Biochemist: Which surface of the target, thioredoxin, does this nanobody cover?

Structural biologist: It lies across a stretch of β-strand and the helices that follow it toward the C terminus. Every structure and binding outcome here is predicted rather than measured.

Biochemist: The target sequence is: MSTHEITLENFGATVEQDGIVLLDFWAGWCGPCRQFAPVFDKAAQAHPDITFGKIDTEAQQQLAGSLGIRSIPTLMAFRDGVLVFNQPGALPAAQFEQLIDAVEGLDMDEVRAEIAKSESDQASS

The starting nanobody is: QVKLQESGGGLVQPGESLTLSCAVSVRRSTLLFMGWYRQAPGKQREMVASILGKKVIAYLDSVKGRFTVSRDNTKNTVKLQMNSLKPEDTAIYYCNALDYKGGGPENYWGQGTQVTVSS

Here is the predicted structure of the unmutated complex.
């Protein structure tokens, strides 16, 4: 299927896989979330090589809380297990496709190298 | 510990220009996402312009062609050039960045800078 239900139990395995994972944090009471859902679903159909996951924040309160979700909709992107996008708000379809393109264009060797430097700096404090 | 400092806001007349600047307190090339948001009184905060890595990924439709976002990684700054300003651009403008700081990724927000375009 095009999109996957994400829970506390499957979150880790989902985001740690190679490739791109996009997550939509939503709730049934959230009007803007309902407006974004068809944009997210359509992108999932257009990008079968990307994992699209939905997190129902009412059903997954512990997961959403541990991830620091303070408002919905919130959109996250992981690439090769690295969180590279985490922003509140929905994107119109054209902007969502530009986000996907930008995530695909990241130099992950550079990203990982910078994270390693950041971790080394933190450890010395 | 990462802090974002916006500057460049002010009061202008319609048709004038402003340049907003966002300085990041940590000199690193690890800032993956940086963006500008705005919030007018009584409205929800909306993304105005953003960059992920080296690519501009978004402009709000109402600012396309008038606003340009750019990033100078050597100075750890993101700028928003705002041309042909209109009264509807009046808002507090916020800088946002995603950064890794030892304990995992976190979003950082500036305090905001007021832009007022007289009507």
């Amino acid at each position: 299927m095009s999109t996957h239900e994400i829970t506390l139990e499957n979150f880790g395995a989902t985001v740690e896989q190679d490739g791109i994972v996009l997550l939509d944090f939503w709730a049934g009471w959230c009007g803007p979330c309902r407006q974004f859902a068809p944009v997210f679903d359509k992108a999932a159909q257009a990008h079968p090589d990307i994992t699209f996951g939905k997190i129902d924040t009412e059903a997954q309160q512990q997961l959403a809380g541990s991830l620091g979700i303070r408002s919905i909709p919130t959109l996250m992107a992981f690439r090769d297990g690295v969180l590279v996008f985490n922003q509140p708000g929905a994107l119109p379809a054209a902007q969502f496709e530009q986000l996907i393109d930008a995530v695909e264009g990241l130099d992950m060797d550079e990203v990982r190298a910078e994270i390693a430097k950041s971790e080394s700096d933190q450890a010395s404090s | 510990q990462v802090k974002l400092q916006e500057s460049g806001g002010g009061l202008v007349q319609p048709g004038e220009s402003l340049t907003l600047s966002c300085a990041v307190s940590v000199r690193r090339s690890t800032l993956l996402f940086m963006g500008w948001y705005r919030q007018a009184p009584g409205k929800q905060r909306e993304m105005v312009a953003s960059i992920l890595g080296k690519k501009v990924i978004a402009y709000l439709d109402s600012v396309k062609g008038r606003f340009t976002v750019s990033r100078d990684n050597t100075k750890n700054t993101v700028k928003l050039q705002m041309n042909s300003l209109k009264p509807e651009d009046t808002a507090i403008y916020y800088c946002n960045a995603l950064d890794y700081k030892g304990g995992g990724p976190e979003n950082y927000w500036g305090q905001g800078t007021q832009v007022t375009v007289s009507s």

Numbering sequentially along each chain, what meets what?

Structural biologist: The binder's CDR3 follows the target's strand from V82 to Q87, CDR2 faces the helix from Q95 to V103, and CDR1 reaches both the strand and the last helix, around E114. Each design is compared with the best so far, the incumbent.

Biochemist: What's the predicted binding outcome of L52M/Y100L?

Structural biologist: A large reduction. The binder's L52 rests against the target's A102 and V103, while its Y100 lies against V82 and I115 and hydrogen-bonds to the L83 backbone. Leucine cannot make that side-chain bond, but the variant has no reliable placement, so neither edit can be singled out.

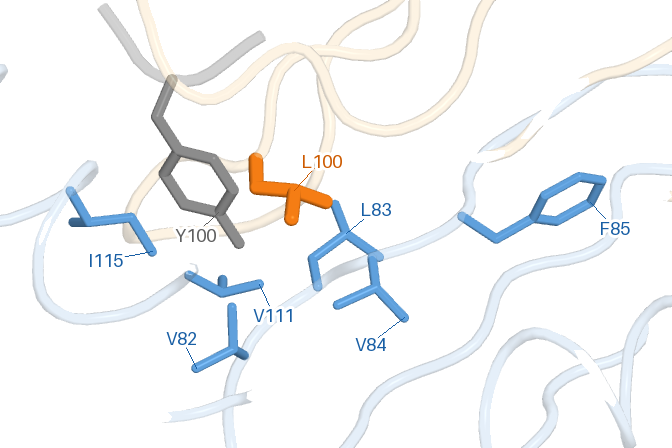
Y100L overlaid on the earlier pose near L83, V111 and I115, with the old side chain gray, the new one orange and target residues blue. The close-ups each come from a single predicted structure, whose polar contacts are dashed; only those that persist from model to model count as bonds in the text.

Biochemist: Is predicted binding impaired by T30S/K101S?

Structural biologist: Not at all; it's greatly enhanced, and this becomes the incumbent. The contacts don't explain why. The binder's residue 30 loses its faint contact with the target's E114, and residue 101 only grazes S118 and Q122, before and after.

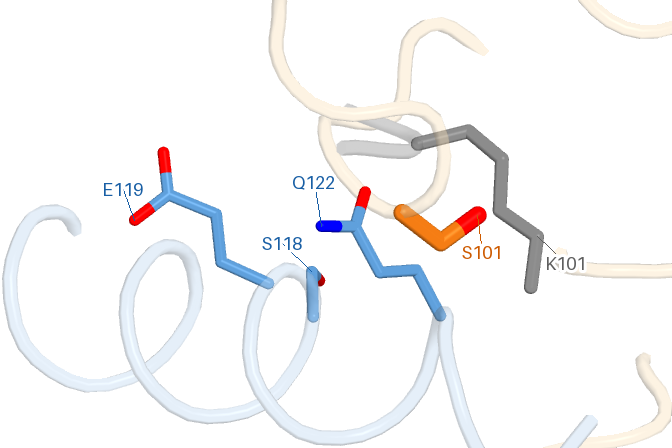
K101S beside the target's S118, E119 and Q122.

Biochemist: Is V56N/P105L expected to gain or lose affinity?

Structural biologist: Likely neither, so the incumbent stays. The binder's residue 56 goes from brushing the target's Q98 to sitting against A102 and G105. In CDR3, leucine extends proline's contact with L83 to V84 and F85. But the pose shifts, and the binder's F33 and Y37 no longer pack against Q87, which may offset the gains.

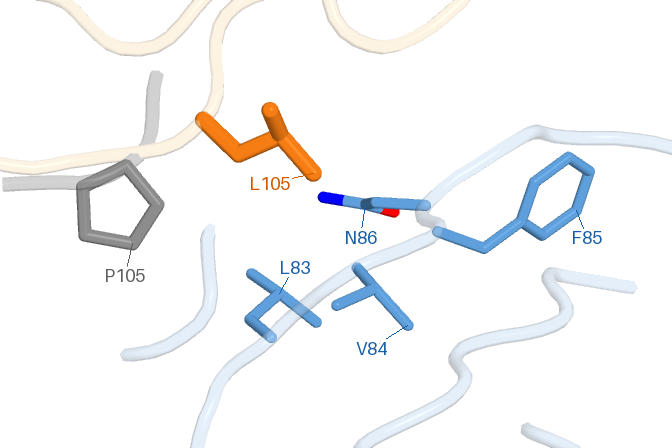
P105L along the target's L83 to N86.

Biochemist: Does V56N/A58I show enhanced affinity in the predictions?

Structural biologist: Yes, greatly enhanced, and it takes over as incumbent. The binder's N56 again meets the target's A102 and G105 in a shifted pose. Where A58 reaches only Q95, isoleucine spans Q95, Q98, L99 and A102. Burying a larger hydrophobic side chain against this helix plausibly helps, although A58I is not tested alone.

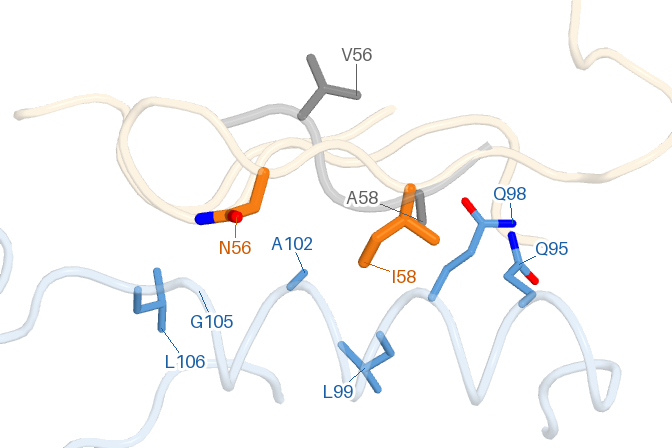
A58I and V56N near the target's Q95, L99, A102 and G105, with the old binder overlaid on the new pose.

Biochemist: What do the predictions make of I57L/P105L?

Structural biologist: An improvement, and both edits carry forward. Either residue at binder position 57 merely skims the target's Q98, while L105 again covers L83, V84 and F85. That hydrophobic coverage is an attractive explanation, but P105L brings no net gain in its earlier pairing, so context seems to matter.

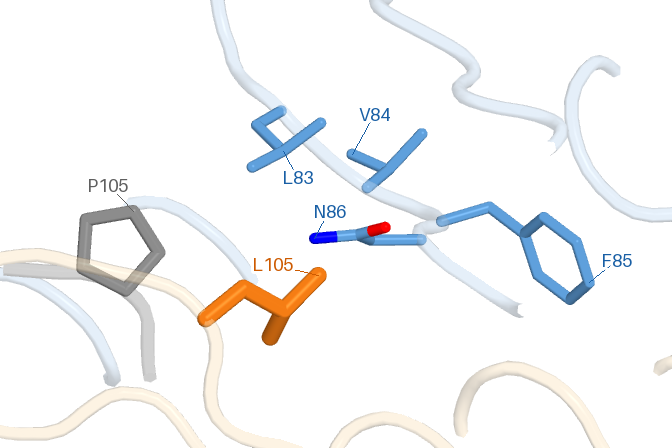
P105L beside the target's L83, V84 and F85.

Biochemist: Is binding expected to suffer with L32W/Y100L?

Structural biologist: Yes, it's impaired. In the binder's CDR1, tryptophan trades L32's contact with the target's V84 for L106 and V111. L100 keeps I115 but loses V111 and the hydrogen bond to the L83 backbone. The binder's L105 also leaves V84 and F85, so a looser hold on the strand may be the cost.

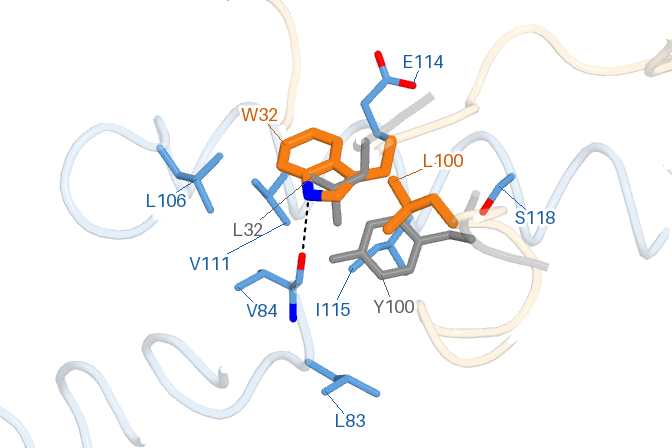
Y100L and L32W among the target's L83, V84, L106, V111 and I115.

Biochemist: Would you expect L31I/D99R to gain or lose affinity?

Structural biologist: Neither; predicted affinity holds, and the incumbent remains. Neither original residue has a steady contact with the target. The binder's I31 now grazes the target's E114, and R99 forms a salt bridge with D121. A charge pair near the rim may add little because water competes for both partners.

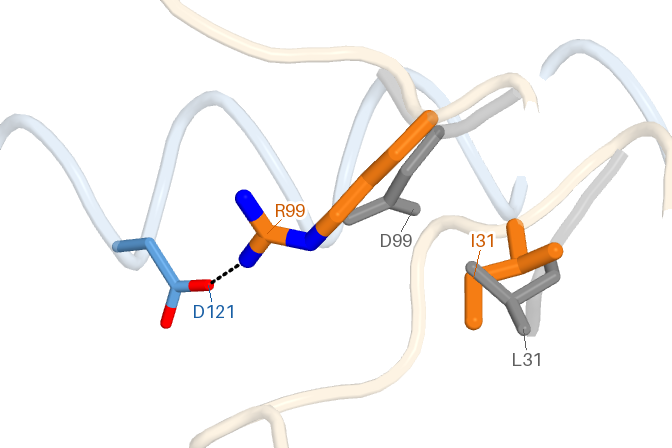
D99R and L31I, with the target's D121.

Biochemist: Does L32Q/D99R beat the incumbent on computed affinity?

Structural biologist: No, it's comparable. The binder's Q32 keeps leucine's contact with the target's V84 and adds a hydrogen bond to its backbone, while R99 only brushes D121 this time. The binder's K54 swaps its salt bridge from E110 to E114. Position 32 apparently accepts a polar side chain that still reaches V84.

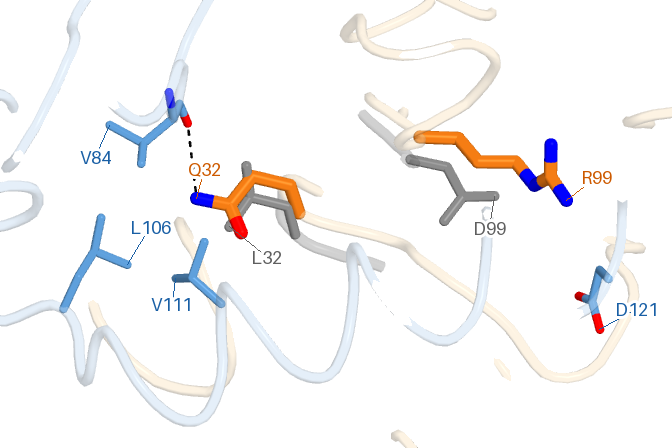
L32Q and D99R with the target's V84, L106, V111 and D121.

Biochemist: What's the modelled effect of F33L/L98E on binding?

Structural biologist: No meaningful shift. The binder's residue 33 stays against the target's F85. At binder position 98, leucine lies against F85 and Q87; glutamate gives up F85 but hydrogen-bonds to Q87 and the N86 backbone. It looks like an even exchange of hydrophobic contact for polar bonds.

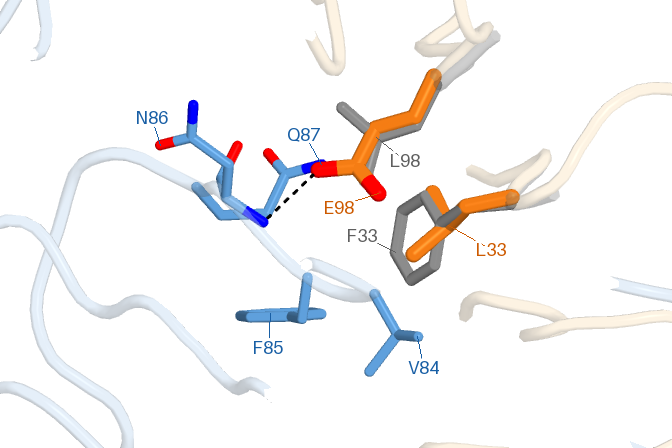
L98E and F33L by the target's F85, N86 and Q87.

Biochemist: Does S101D/L105F impair predicted binding?

Structural biologist: Yes, it does. The binder's residue 101 stays peripheral, grazing the target's Q122. F105 keeps L83 and V84 but loses F85, while the binder's L98 comes away from F85 and Q87, and N96 loses its bond to Q87. The ring may seat CDR3 less well, though the added charge could contribute.

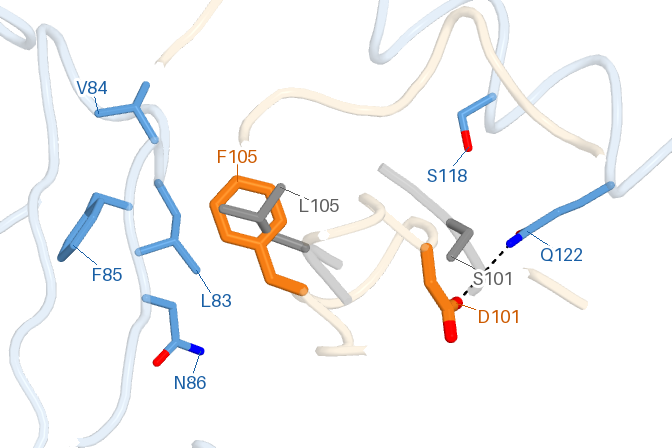
L105F and S101D with the target's L83 to N86, S118 and Q122.

Biochemist: Is F33L/S101E likely to gain or lose predicted affinity?

Structural biologist: Probably neither, so nothing carries forward. The binder's L33 again stands in for phenylalanine against the target's F85, and E101 hardly reaches S118. That suggests position 33 needs no aromatic ring, and that an acid at 101 can be tolerated.

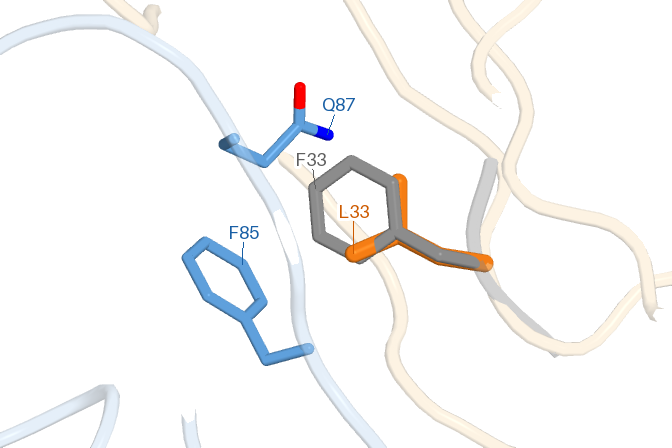
F33L near the target's F85 and Q87.

Biochemist: Is modelled affinity enhanced with L52N/N56R?

Structural biologist: No, sharply diminished. The incumbent's L52 covers the target's A102, V103 and L106, and its N56 sits against A102 and G105. Asparagine is a poor match for that hydrophobic patch, and arginine may be too bulky beside it. With no dependable pose for the variant, both remain inferences.

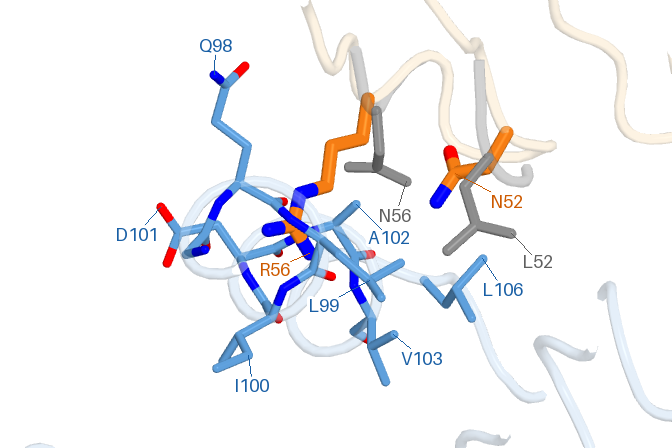
L52N and N56R overlaid on the earlier pose near the target's A102, V103 and L106.

Biochemist: What's the computed outcome for N56D/N96S?

Structural biologist: No real change in binding. The binder's D56 keeps the target's A102 but loses G105, and S96 preserves asparagine's hydrogen bond to Q87. Both are compact polar replacements, which may be why they do much the same job.

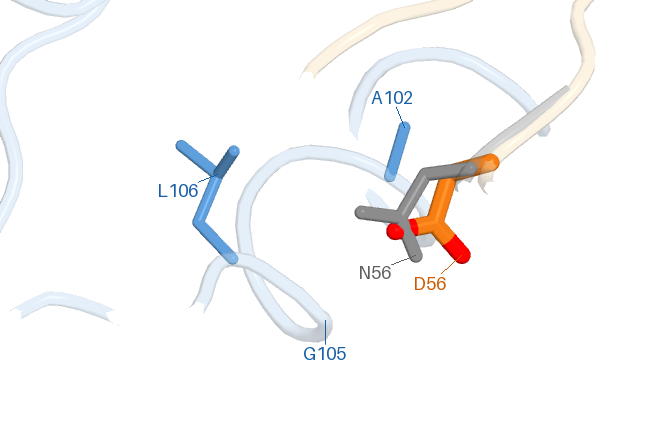
N56D beside the target's A102, G105 and L106.

Biochemist: Is binding predicted to weaken with F33Y/S101W?

Structural biologist: No, it's preserved, though not improved. The binder's Y33 meets the target's F85 as phenylalanine does. W101 now leans on Q122, and the backbone of the binder's G102 hydrogen-bonds to it. Extra contact at this far end of the helix seems to be worth little.

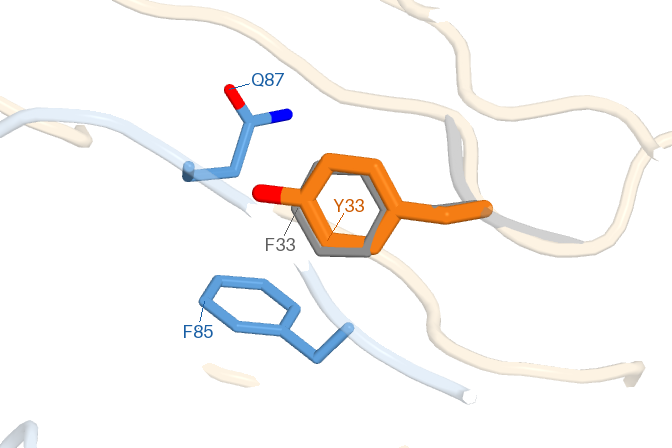
F33Y next to the target's F85 and Q87.

Biochemist: Which way is affinity expected to go with Y59H/N107D?

Structural biologist: Down, by a large margin. The binder's Y59 makes a backbone hydrogen bond to the target's Q98, which is lost with histidine. Its N107 hydrogen-bonds to Q87 and the N86 backbone, whereas aspartate, lacking the amide's donor group, only grazes Q87. Either loss could be responsible, or both.

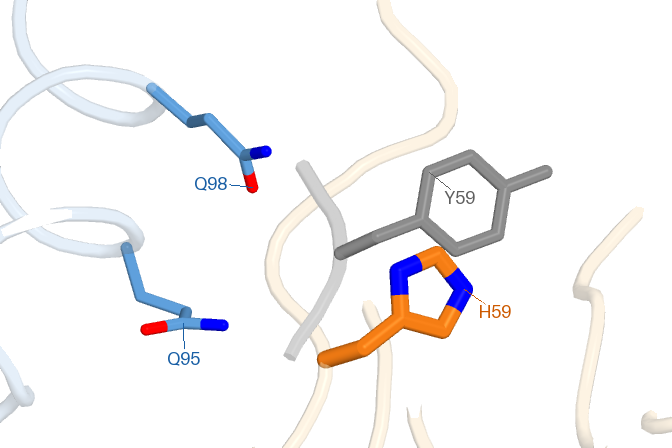
Y59H near the target's Q95 and Q98.

Biochemist: Does K54R/G103H improve on the incumbent's predicted affinity?

Structural biologist: No, they're comparable. The binder's R54 keeps lysine's salt bridge with the target's E110, though not its close packing, so either positive residue appears to serve. At binder position 103, glycine just brushes Q122 and histidine makes no steady contact.

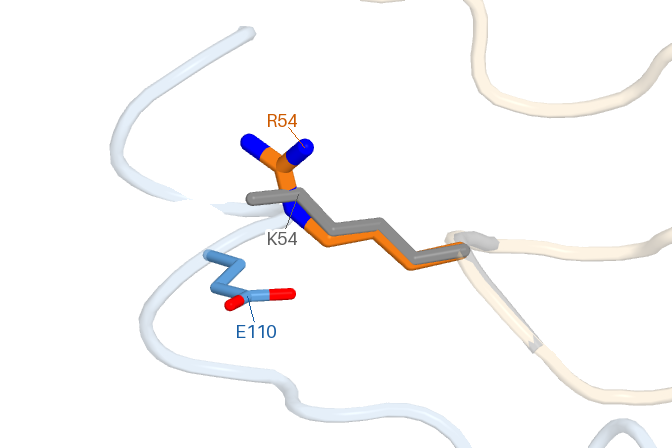
K54R with the target's E110.

Biochemist: What's the expected binding outcome of L57M/G102D?

Structural biologist: No appreciable shift. The binder's residue 57 still only skims the target's Q98, and D102 brushes S118 as well as Q122. Both sit at the margin of the interface, which probably explains the tolerance.

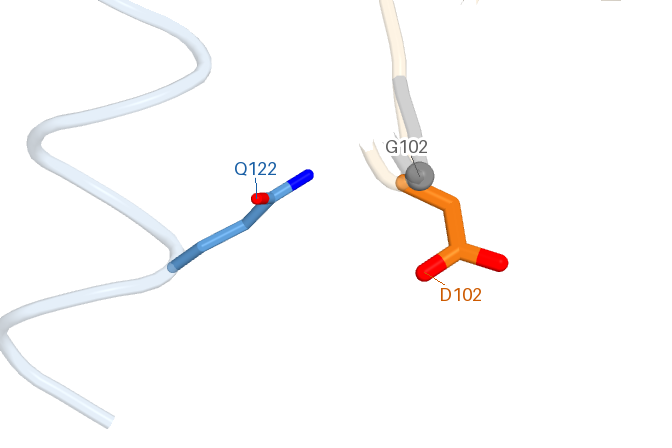
G102D near the target's Q122.

Biochemist: Is modelled binding impaired by L52F/I58V?

Structural biologist: Yes, impaired. The binder's F52 keeps leucine's contacts and also reaches the target's V84, F85 and L99, while the shorter V58 keeps Q95 and Q98 but loses L99 and A102. The ring may crowd the site, or valine may leave it underfilled; the pair doesn't separate these.

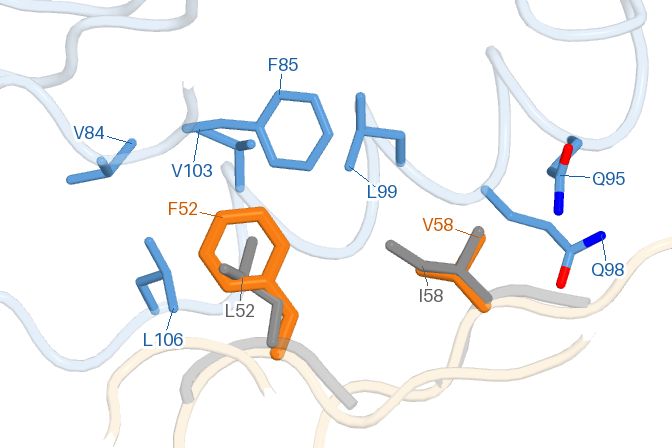
L52F and I58V among the target's V84, F85, Q95, L99 and V103.

Biochemist: Which design comes out best overall?

Structural biologist: The one carrying T30S/V56N/I57L/A58I/K101S/P105L. Its predicted binding is far better than the start's, and its interface is modelled with confidence.

Its sequence is: QVKLQESGGGLVQPGESLTLSCAVSVRRSSLLFMGWYRQAPGKQREMVASILGKKNLIYLDSVKGRFTVSRDNTKNTVKLQMNSLKPEDTAIYYCNALDYSGGGLENYWGQGTQVTVSS

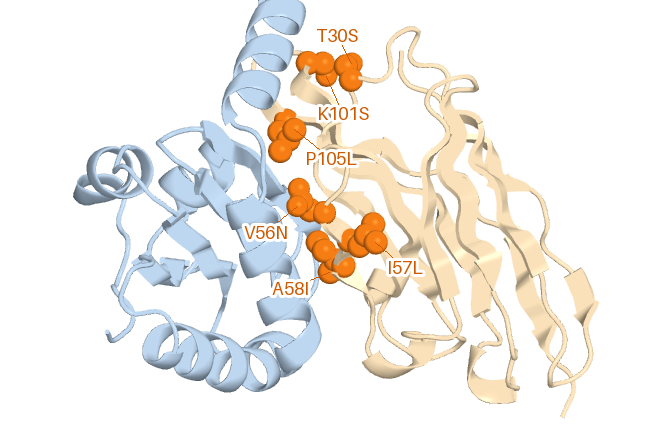
The final complex, with the target pale blue, the binder pale orange and side chains that differ from the start as orange spheres.

Biochemist: So what does this target want from a binder?

Structural biologist: The predictions favor well-fitted aliphatic side chains: the binder's L52 and I58 against the target's helix around L99 to V103, and L105 over the strand at L83 to F85. They also favor hydrogen bonds along that strand, from the binder's Y100 to the L83 backbone, N107 to N86 and Q87, and a small polar residue at 96 to Q87. Keep Y59, whose backbone bonds to Q98, a compact polar residue at 56, and a positive one at 54 facing E110. Leucine, phenylalanine or tyrosine at 33 can meet F85.

Designs that fare worse include those with leucine at 100, any tested replacement of L52, larger rings at 32 or 105, arginine at 56, valine at 58, or Y59H/N107D. These edits all come in pairs, so individual blame is uncertain. Added contacts at the rim, near the target's D121 and Q122, bring no predicted gain.